Shaping an antibody Fv against a winged helix-turn-helix regulator

The binder covers an arginine-rich helix, the neighboring strand and a nearby acidic patch on a winged helix-turn-helix transcriptional regulator from the Terrabacteria group. All structures and binding effects here are computed, not measured.

Target: MRVSPDFHEAVELIGKRWTGAIVWALSERSHYFAELTHVVPGLSDRLLSRRLRELESEGVVERNVHAGTPPRVSYALTEKGRALRPAIRELRAWAQRWNGTHS

Starting Fv: VH: EVQLVESGGGLVQPGGSLRLSCAASGYTSSGGYQHWVRQAPGKGLEWVARVSPSTGITSYNQKFKGRFTLSVDNSKNTAYLQMNSLRAEDTAVYYCARLMIGWWGQGTLVTVSS VL: DIQMTQSPSSLSASVGDRVTITCRSSQSVDDDPGFNDLHWYQQKPGKAPKLLIYTADTLKSGVPSRFSGSGSGTDFTLTISSLQPEDFATYFCSQEYLTFYTFGQGTKVEIK

This is the structural model for those sequences.
């Protein structure tokens, strides 16, 4: 039995620190970069930016630059990114069910 | 797999007009930026313009001084580059691309000659 | 307007050589953080370009680890640690600033 290269690559992408949280936040709606800094607690601006550019390069998010003073950047899930929603939802449900804080 | 396919290239006289198309297959999102990049024979790459399919917002290389106009038709997953007042120096292969994702079409040749 | 200058314009090398290409920008990538990035592309004859490295030093997925990028400010370097037959191509740097892109003139890497 061998792990599929496609599955391995998907897990390596989603498993990067904070990536799941970013995709979850964007699953609700597009966000300006400044909004994402509040939605994903504990994530520095520099790391957030790097994660978003990585996701953009993999076709999971789209980046939009809005002209102005100052300029602003927004992010939204692409069709490929939205296709991850069911997987993220199931991972959330699994974490809630099996969390060590049993309620 | 996503494919970007350019079309509409050909021979045109100086001062003429041509409309290039960039059709995406296997990708229906209107998000992100669709870019045009050209390459004159034996020369390097030159960024032409981009459009956001989701917002319609465009940005142009100022070198083209409003001679080129981008538009999108999301019902067809197609972006268009309208080129007017063509000159001999506009002769190039024109690529459509999603630069950051790394998707490029095969290019379409535009030749501006008498 | 941003100007990008690559050096050298061309070079000849043998398989196994270490190859270094430099790129200088008229505008620092450190200006306007978050809106200013440097990228590297490879192009083979008759083919569309291929993204190798984005944000100066991040390898695009699927690109061999023999490629690396470095630099800051106005000076950037693409290195191929051990040149392979498939690496003979033209290499371009580009700067993405706000909504605009500028490409360097290219560096042709030829077989010796």
């Amino acid at each position: 039995m061998r792990v599929s290269p496609d599955f391995h690559e998907a897990v390596e992408l989603i498993g990067k620190r904070w990536t799941g949280a970013i995709v979850w936040a964007l699953s609700e709606r597009s966000h300006y970069f400044a909004e994402l800094t509040h939605v994903v607690p504990g994530l520095s601006d520099r790391l957030l930016s790097r994660r978003l550019r990585e996701l953009e390069s993999e076709g999971v998010v789209e980046r939009n630059v809005h002209a102005g003073t100052p300029p602003r950047v927004s992010y939204a899930l692409t069709e490929k990114g939205r296709a991850l929603r069911p997987a993220i939802r199931e991972l959330r449900a699994w974490a809630q069910r099996w969390n060590g804080t049993h309620s | 797999e996503v494919q970007l396919v350019e079309s509409g290239g050909g021979l045109v006289q100086p001062g003429g007009s041509l409309r290039l198309s960039c059709a995406a297959s296997g990708y229906t999102s209107s998000g992100g930026y669709q870019h045009w990049v050209r390459q004159a024979p034996g020369k390097g790459l030159e960024w032409v313009a981009r459009v956001s399919p989701s917002t319609g917002i465009t940005s142009y290389n100022q070198k083209f001084k409003g001679r080129f106009t981008l538009s999108v038709d999301n019902s067809k997953n197609t972006a268009y580059l309208q080129m007017n007042s063509l000159r001999a120096e506009d002769t190039a292969v024109y690529y459509c691309a999603r630069l950051m994702i790394g998707w490029w079409g095969q290019g379409t040749l535009v030749t501006v000659s008498s | 307007d941003i100007q990008m200058t690559q050096s050298p314009s061309s070079l000849s090398a043998s398989v196994g050589d270490r190859v270094t290409i430099t790129c200088r920008s008229s505008q620092s990538v450190d200006d306007d953080p978050g809106f200013n990035d440097l990228h590297w592309y490879q192009q083979k004859p008759g083919k569309a370009p291929k993204l190798l490295i984005y944000t100066a030093d991040t390898l695009k997925s699927g690109v061999p680890s023999r490629f690396s990028g470095s630099g800051s400010g106005t000076d950037f370097t693409l290195t191929i640690s051990s040149l392979q037959p498939e690496d003979f191509a033209t290499y371009f740097c580009s700067q993405e600033y706000l909504t605009f892109y500028t490409f360097g003139q290219g560096t042709k890497v030829e077989i010796k």

Numbering is sequential along each chain. H: and L: mark the binder's heavy and light chains; unprefixed residues belong to the target. Each mutant is built on and compared with the baseline, the best design so far.

1. What does H:S29A/L:D37E do? It ranks far worse, with no reliable pose. In the baseline, H:Ser29 only grazes Thr78 and Glu79, while L:Asp37 forms a salt bridge with Arg53. Glutamate keeps the charge but may reach too far, though neither mutation is tested alone.

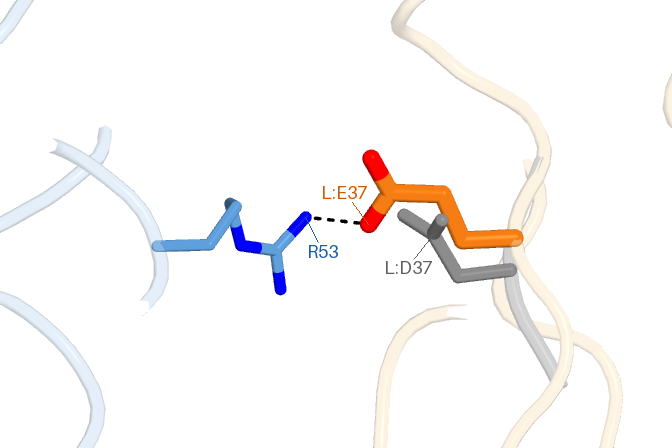
L:D37E beside Arg53, with the old side chain gray, the new one orange and target residues blue. Dashes in these pictures mark polar contacts in a single prediction; the text counts only contacts that most of the models share.

2. How does H:I101Y/L:E96Q fare? It is predicted to destabilize the complex severely, leaving its placement uncertain. Glutamine removes the charge that pairs L:Glu96 with Arg53 and Arg63, and tyrosine may be too bulky where H:Ile101 rests on Gly59.

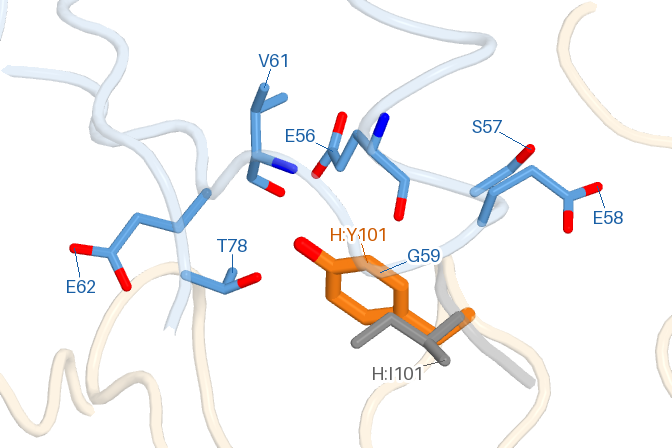
H:I101Y overlaid on the baseline pose, near Glu56, Gly59 and Glu62.

3. What follows from H:G31K/H:G32R/L:T99M? The calculation strongly disfavors it and finds no dependable pose. H:Gly31 had hydrogen-bonded to Glu62 through its backbone, H:Gly32 had brushed that residue, and L:Thr99 had packed on Val65. Positive charges might suit Glu62, but replacing glycines may distort the loop.

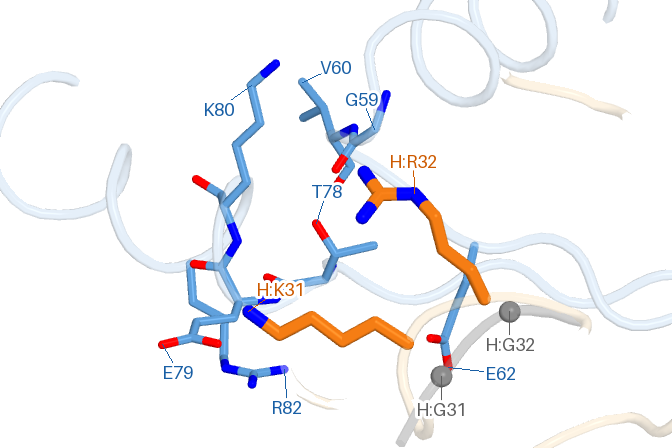
H:G31K/H:G32R overlaid on the baseline pose, near Glu62, Thr78 and Glu79.

4. What about L:K60N/L:L98I/L:T99Y? This is expected to hurt greatly, and docking becomes uncertain. Asparagine may not reach the Ser57 backbone as L:Lys60 does, while the other mutations reshape side chains lying against Pro71 and Val65.

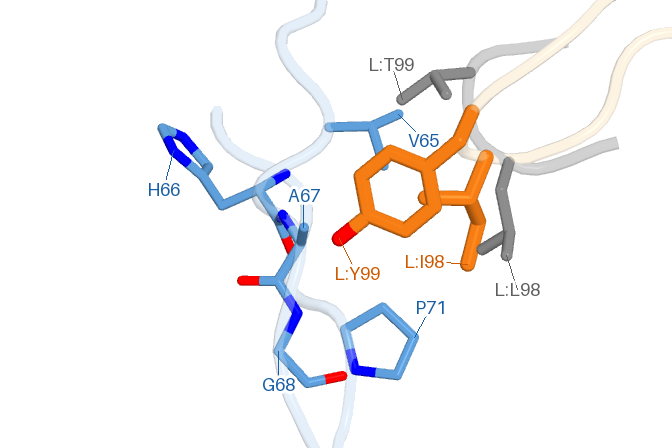
L:L98I/L:T99Y overlaid on the baseline pose, near Val65 and Pro71.

5. Where does L:S61I/L:L98S rank? Far worse than the baseline, without a trustworthy pose. L:Ser61 hardly meets Glu58, whereas L:Leu98 covers Pro71, so trading that nonpolar contact for a small polar group is a plausible cost.

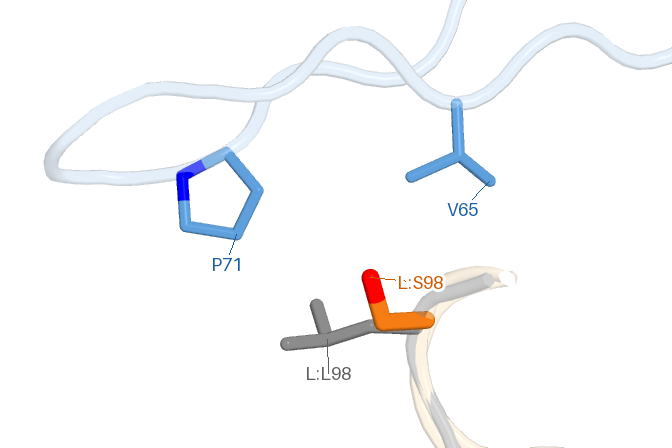
L:L98S beside Val65 and Pro71.

6. What happens with H:T28L/L:Y54K? The modelled interface deteriorates sharply, and no clear arrangement emerges. Leucine cannot reproduce the H:Thr28 hydroxyl's bond to Glu79. The framework residue L:Tyr54 had lain across Arg53, Glu54 and Ser57, hydrogen-bonding to the last; lysine lacks its flat ring and may repel Arg53.

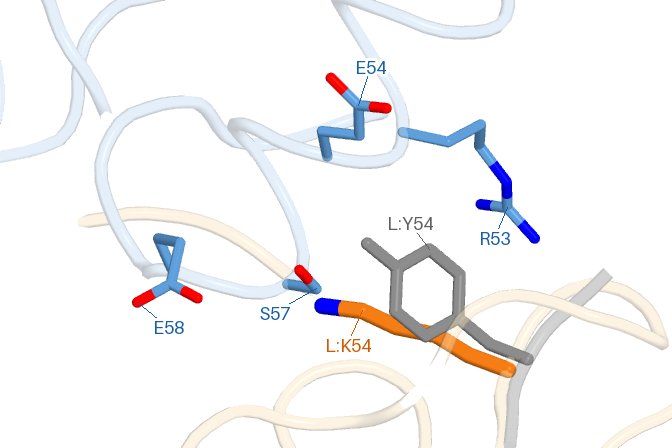
L:Y54K overlaid on the baseline pose, near Arg53, Glu54 and Ser57.

7. How is H:Y33R/L:L98E judged? It is heavily disfavored, with its position unresolved. H:Tyr33 had packed on Asn64 and hydrogen-bonded to it and the Val65 backbone. Arginine there could repel Arg63, and glutamate is probably a poor partner for nonpolar Pro71.

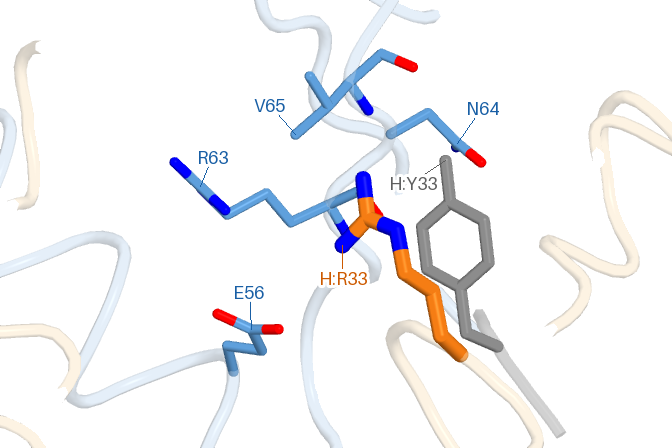
H:Y33R overlaid on the baseline pose, near Arg63, Asn64 and Val65.

8. What is the effect of H:S29L/H:M100I? It ranks worse. H:Leu29 finds no lasting contact. H:Ile100 still packs on Glu56 and Ser57 and adds a backbone hydrogen bond to Ser57, but misses Arg53, which the longer methionine reached. L:Lys60 also replaces L:Tyr54 in bonding to Ser57. The reduced helix coverage may explain the decline.

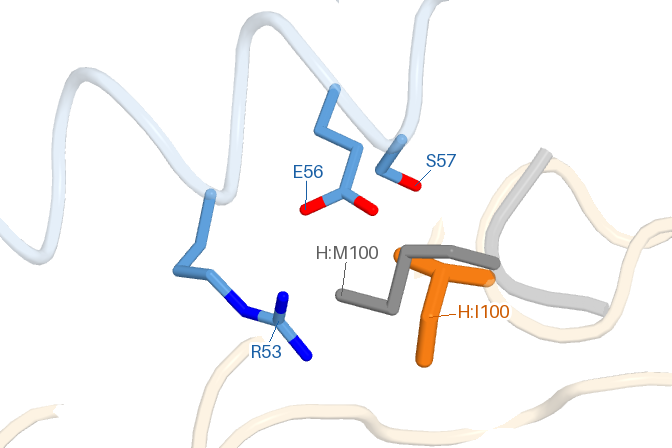
H:M100I beside Arg53, Glu56 and Ser57.

9. What comes of H:Y27L/H:G31K/H:G32A? A large destabilization is predicted, with no settled pose. H:Tyr27 had merely skimmed Thr78. As in mutant 3, both glycines beside Glu62 are replaced, again suggesting that the loop needs their flexibility or small size.

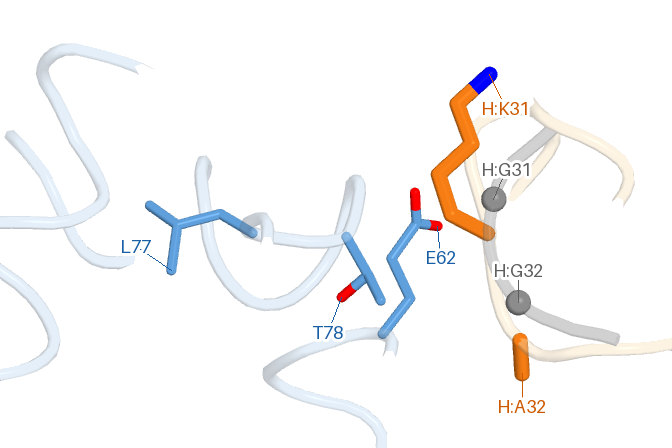
H:G31K/H:G32A overlaid on the baseline pose, near Glu62, Leu77 and Thr78.

10. How does H:Y33L/L:F35N compare? The modelled interface improves, making this the baseline. H:Leu33 packs on Glu62 in place of tyrosine's contacts with Asn64 and Val65. L:Asn35 just brushes Arg63, giving up phenylalanine's packing on Val65, Pro71, Arg72 and Val73. Elsewhere, H:Ser52 bonds to Glu62 and L:Leu98 reaches Val65, although L:Glu96 nears the like-charged Glu56. Removing the rings may let the binder reseat, but the contacts alone do not explain the gain.

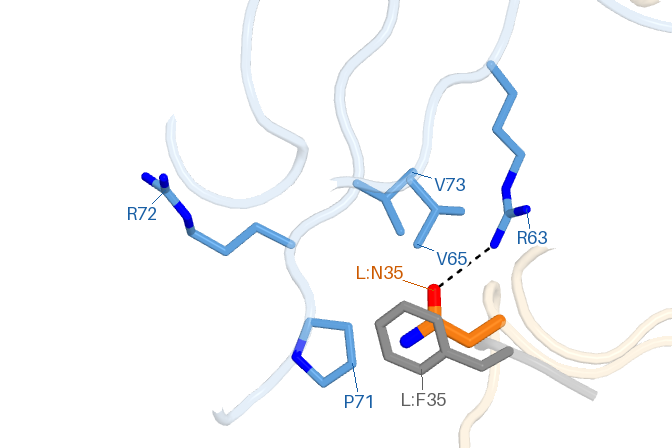
L:F35N with Arg63, Val65, Pro71, Arg72 and Val73.

11. What does L:P33G/L:T99N bring? It is predicted to stabilize the complex and becomes the baseline. L:Pro33 had no consistent contact, whereas glycine lightly touches Phe33, Asp45, Arg46 and Ser49. L:Asn99 keeps threonine's packing on Val65 and adds a hydrogen bond to its backbone. L:Asp31 now bonds to Ser49, L:Asp32 packs on Phe33 and Val73, and L:Glu96 no longer crowds Glu56. A more flexible loop may settle better against the helix.

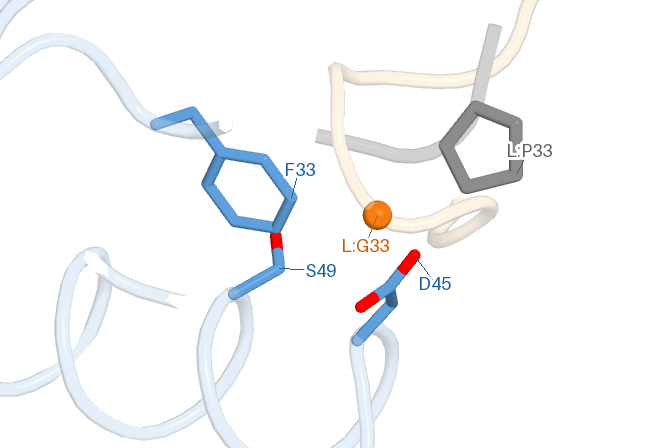
L:P33G near Phe33, Asp45 and Ser49, with the old binder overlaid on the new pose.

12. What results from H:T55S/H:L99R? The pair is expected to hurt. H:Ser55 loses threonine's faint contact with Glu62. Unlike leucine, H:Arg99 reaches the target, packing on Ser57, Glu58 and Gly59, but it approaches positive Lys80. H:Ser30 gains a backbone bond to Glu79, perhaps too little to offset losing the contacts of H:Ile101 with Gly59, L:Asp32 with Arg63 and L:Asn99 with the Val65 backbone.

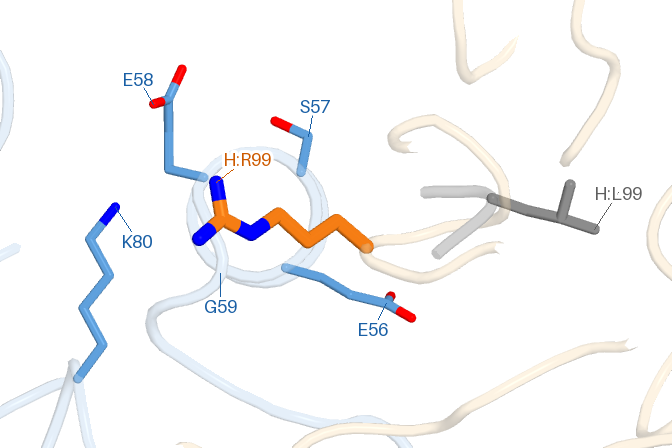
H:L99R near Glu58, Gly59 and Lys80, with the old binder overlaid on the new pose.

13. And H:L33P/H:L99R? It ranks about level, so the baseline stays. H:Arg99 makes the same contacts as in mutant 12, and H:Pro33 only skims Glu62, Arg63 and Asn64. Gains, including an L:Lys60 salt bridge to Glu58, appear to balance lost contacts with Ser57 and Gly59.

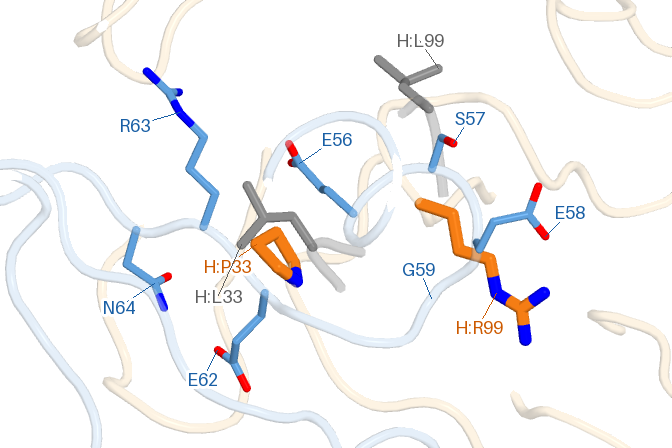
H:L33P/H:L99R near Glu58, Gly59 and Glu62, with the old binder overlaid on the new pose.

14. What about H:L33P/H:L99R/L:E96D? The calculation favors it, and it becomes the baseline. Only L:E96D separates it from mutant 13, so that mutation earns the credit in this setting. Aspartate keeps the salt bridges to Arg53 and Arg63 and adds a backbone hydrogen bond to Arg63. Its shorter side chain may draw the strand closer: H:Arg50 and L:Asn99 bond to the Arg63 backbone, and L:Asp37 takes over from L:Asp32 in pairing with that arginine. H:Pro33 packs on Glu62, and H:Arg99 on Glu58 and Gly59, still near Lys80.

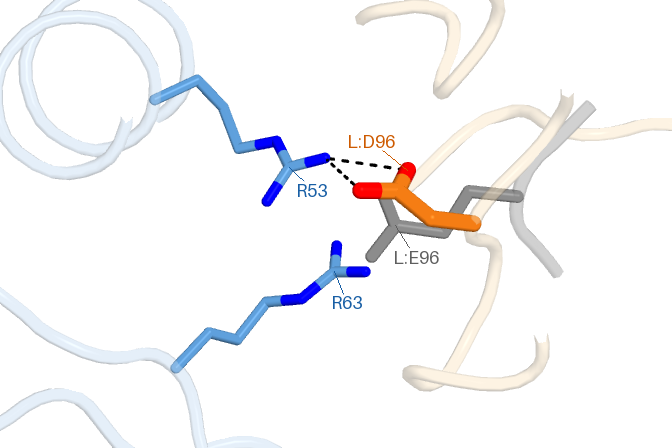
L:E96D beside Arg53 and Arg63.

15. How does L:G33P/L:N99T perform? The modelled interface deteriorates greatly. Proline packs on Phe33, Asp45 and Ser49 but, lacking an amide hydrogen, may be unable to keep glycine's backbone bond with Arg46. L:Thr99 loses asparagine's bonds to Arg63 and scarcely touches Val65. L:Asp31 releases Ser49, and L:Asp96 nears Glu56. This reversal of mutant 11 supports that pair without separating its members.

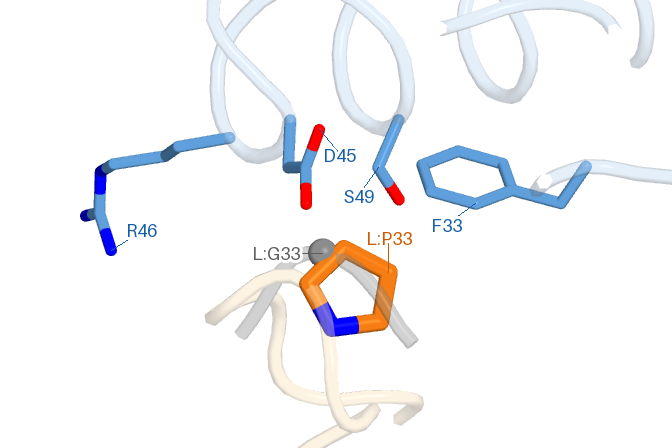
L:G33P beside Phe33, Asp45, Arg46 and Ser49.

16. What does L:D37Q/L:L98I/L:N99E do? It ranks far worse. Neutral L:Gln37 retains only a hydrogen bond to Arg53 in place of salt bridges to Arg53 and Arg63. L:Ile98 keeps Pro71 but loses Val65, L:Glu99 makes no stable contact, and L:Asp96 loses its bridge to Arg63. The network around Arg63 seems to unravel.

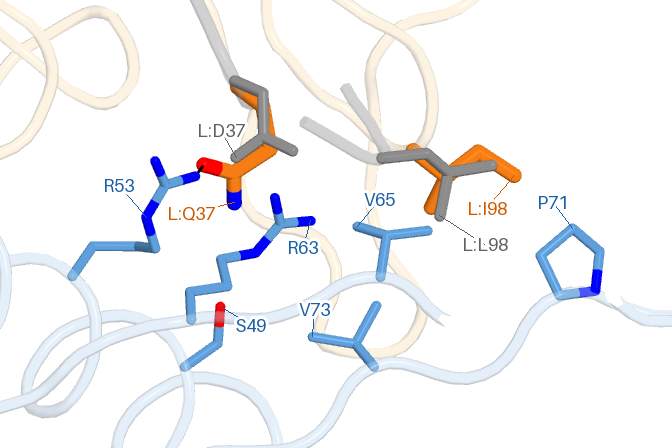
L:D37Q/L:L98I near Arg53, Arg63, Val65 and Pro71.

Mutant 14 is the best overall, ranking far better than the start, with a confidently predicted interface. It carries H:Y33P/H:L99R/L:P33G/L:F35N/L:E96D/L:T99N.

Final Fv: VH: EVQLVESGGGLVQPGGSLRLSCAASGYTSSGGPQHWVRQAPGKGLEWVARVSPSTGITSYNQKFKGRFTLSVDNSKNTAYLQMNSLRAEDTAVYYCARRMIGWWGQGTLVTVSS VL: DIQMTQSPSSLSASVGDRVTITCRSSQSVDDDGGNNDLHWYQQKPGKAPKLLIYTADTLKSGVPSRFSGSGSGTDFTLTISSLQPEDFATYFCSQDYLNFYTFGQGTKVEIK

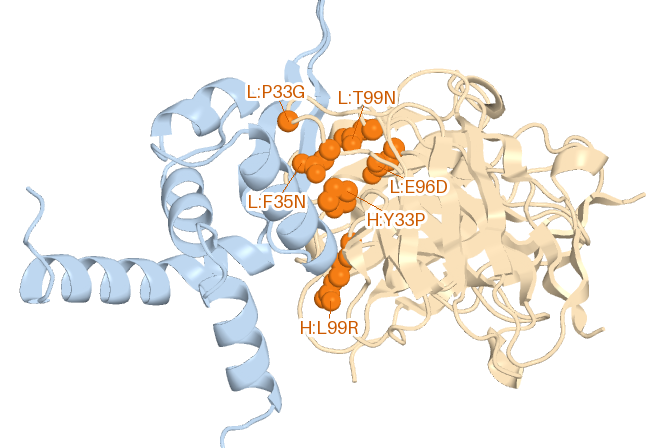
The final complex, with the target pale blue, the binder pale orange and side chains that differ from the start as orange spheres.

The predictions favor short acidic side chains, L:Asp37 and L:Asp96, against Arg53 and Arg63, with L:Asn99 hydrogen-bonding to Arg63. Along the helix, they favor flexible L:Gly33 and polar L:Asn35 near Arg46 and Ser49, with L:Tyr54 and H:Met100 packing around Ser57. Nonpolar L:Leu98 suits Val65 and Pro71, while Glu62 takes compact H:Pro33 and the hydroxyls of H:Ser52 and H:Ser54.

The calculation disfavors mutants that neutralize the arginine-facing acids, lengthen L:Asp37, replace H:Gly31 and H:Gly32, make L:Leu98 polar or restore L:Pro33. Those mutations always come with others, so each individual warning remains an inference.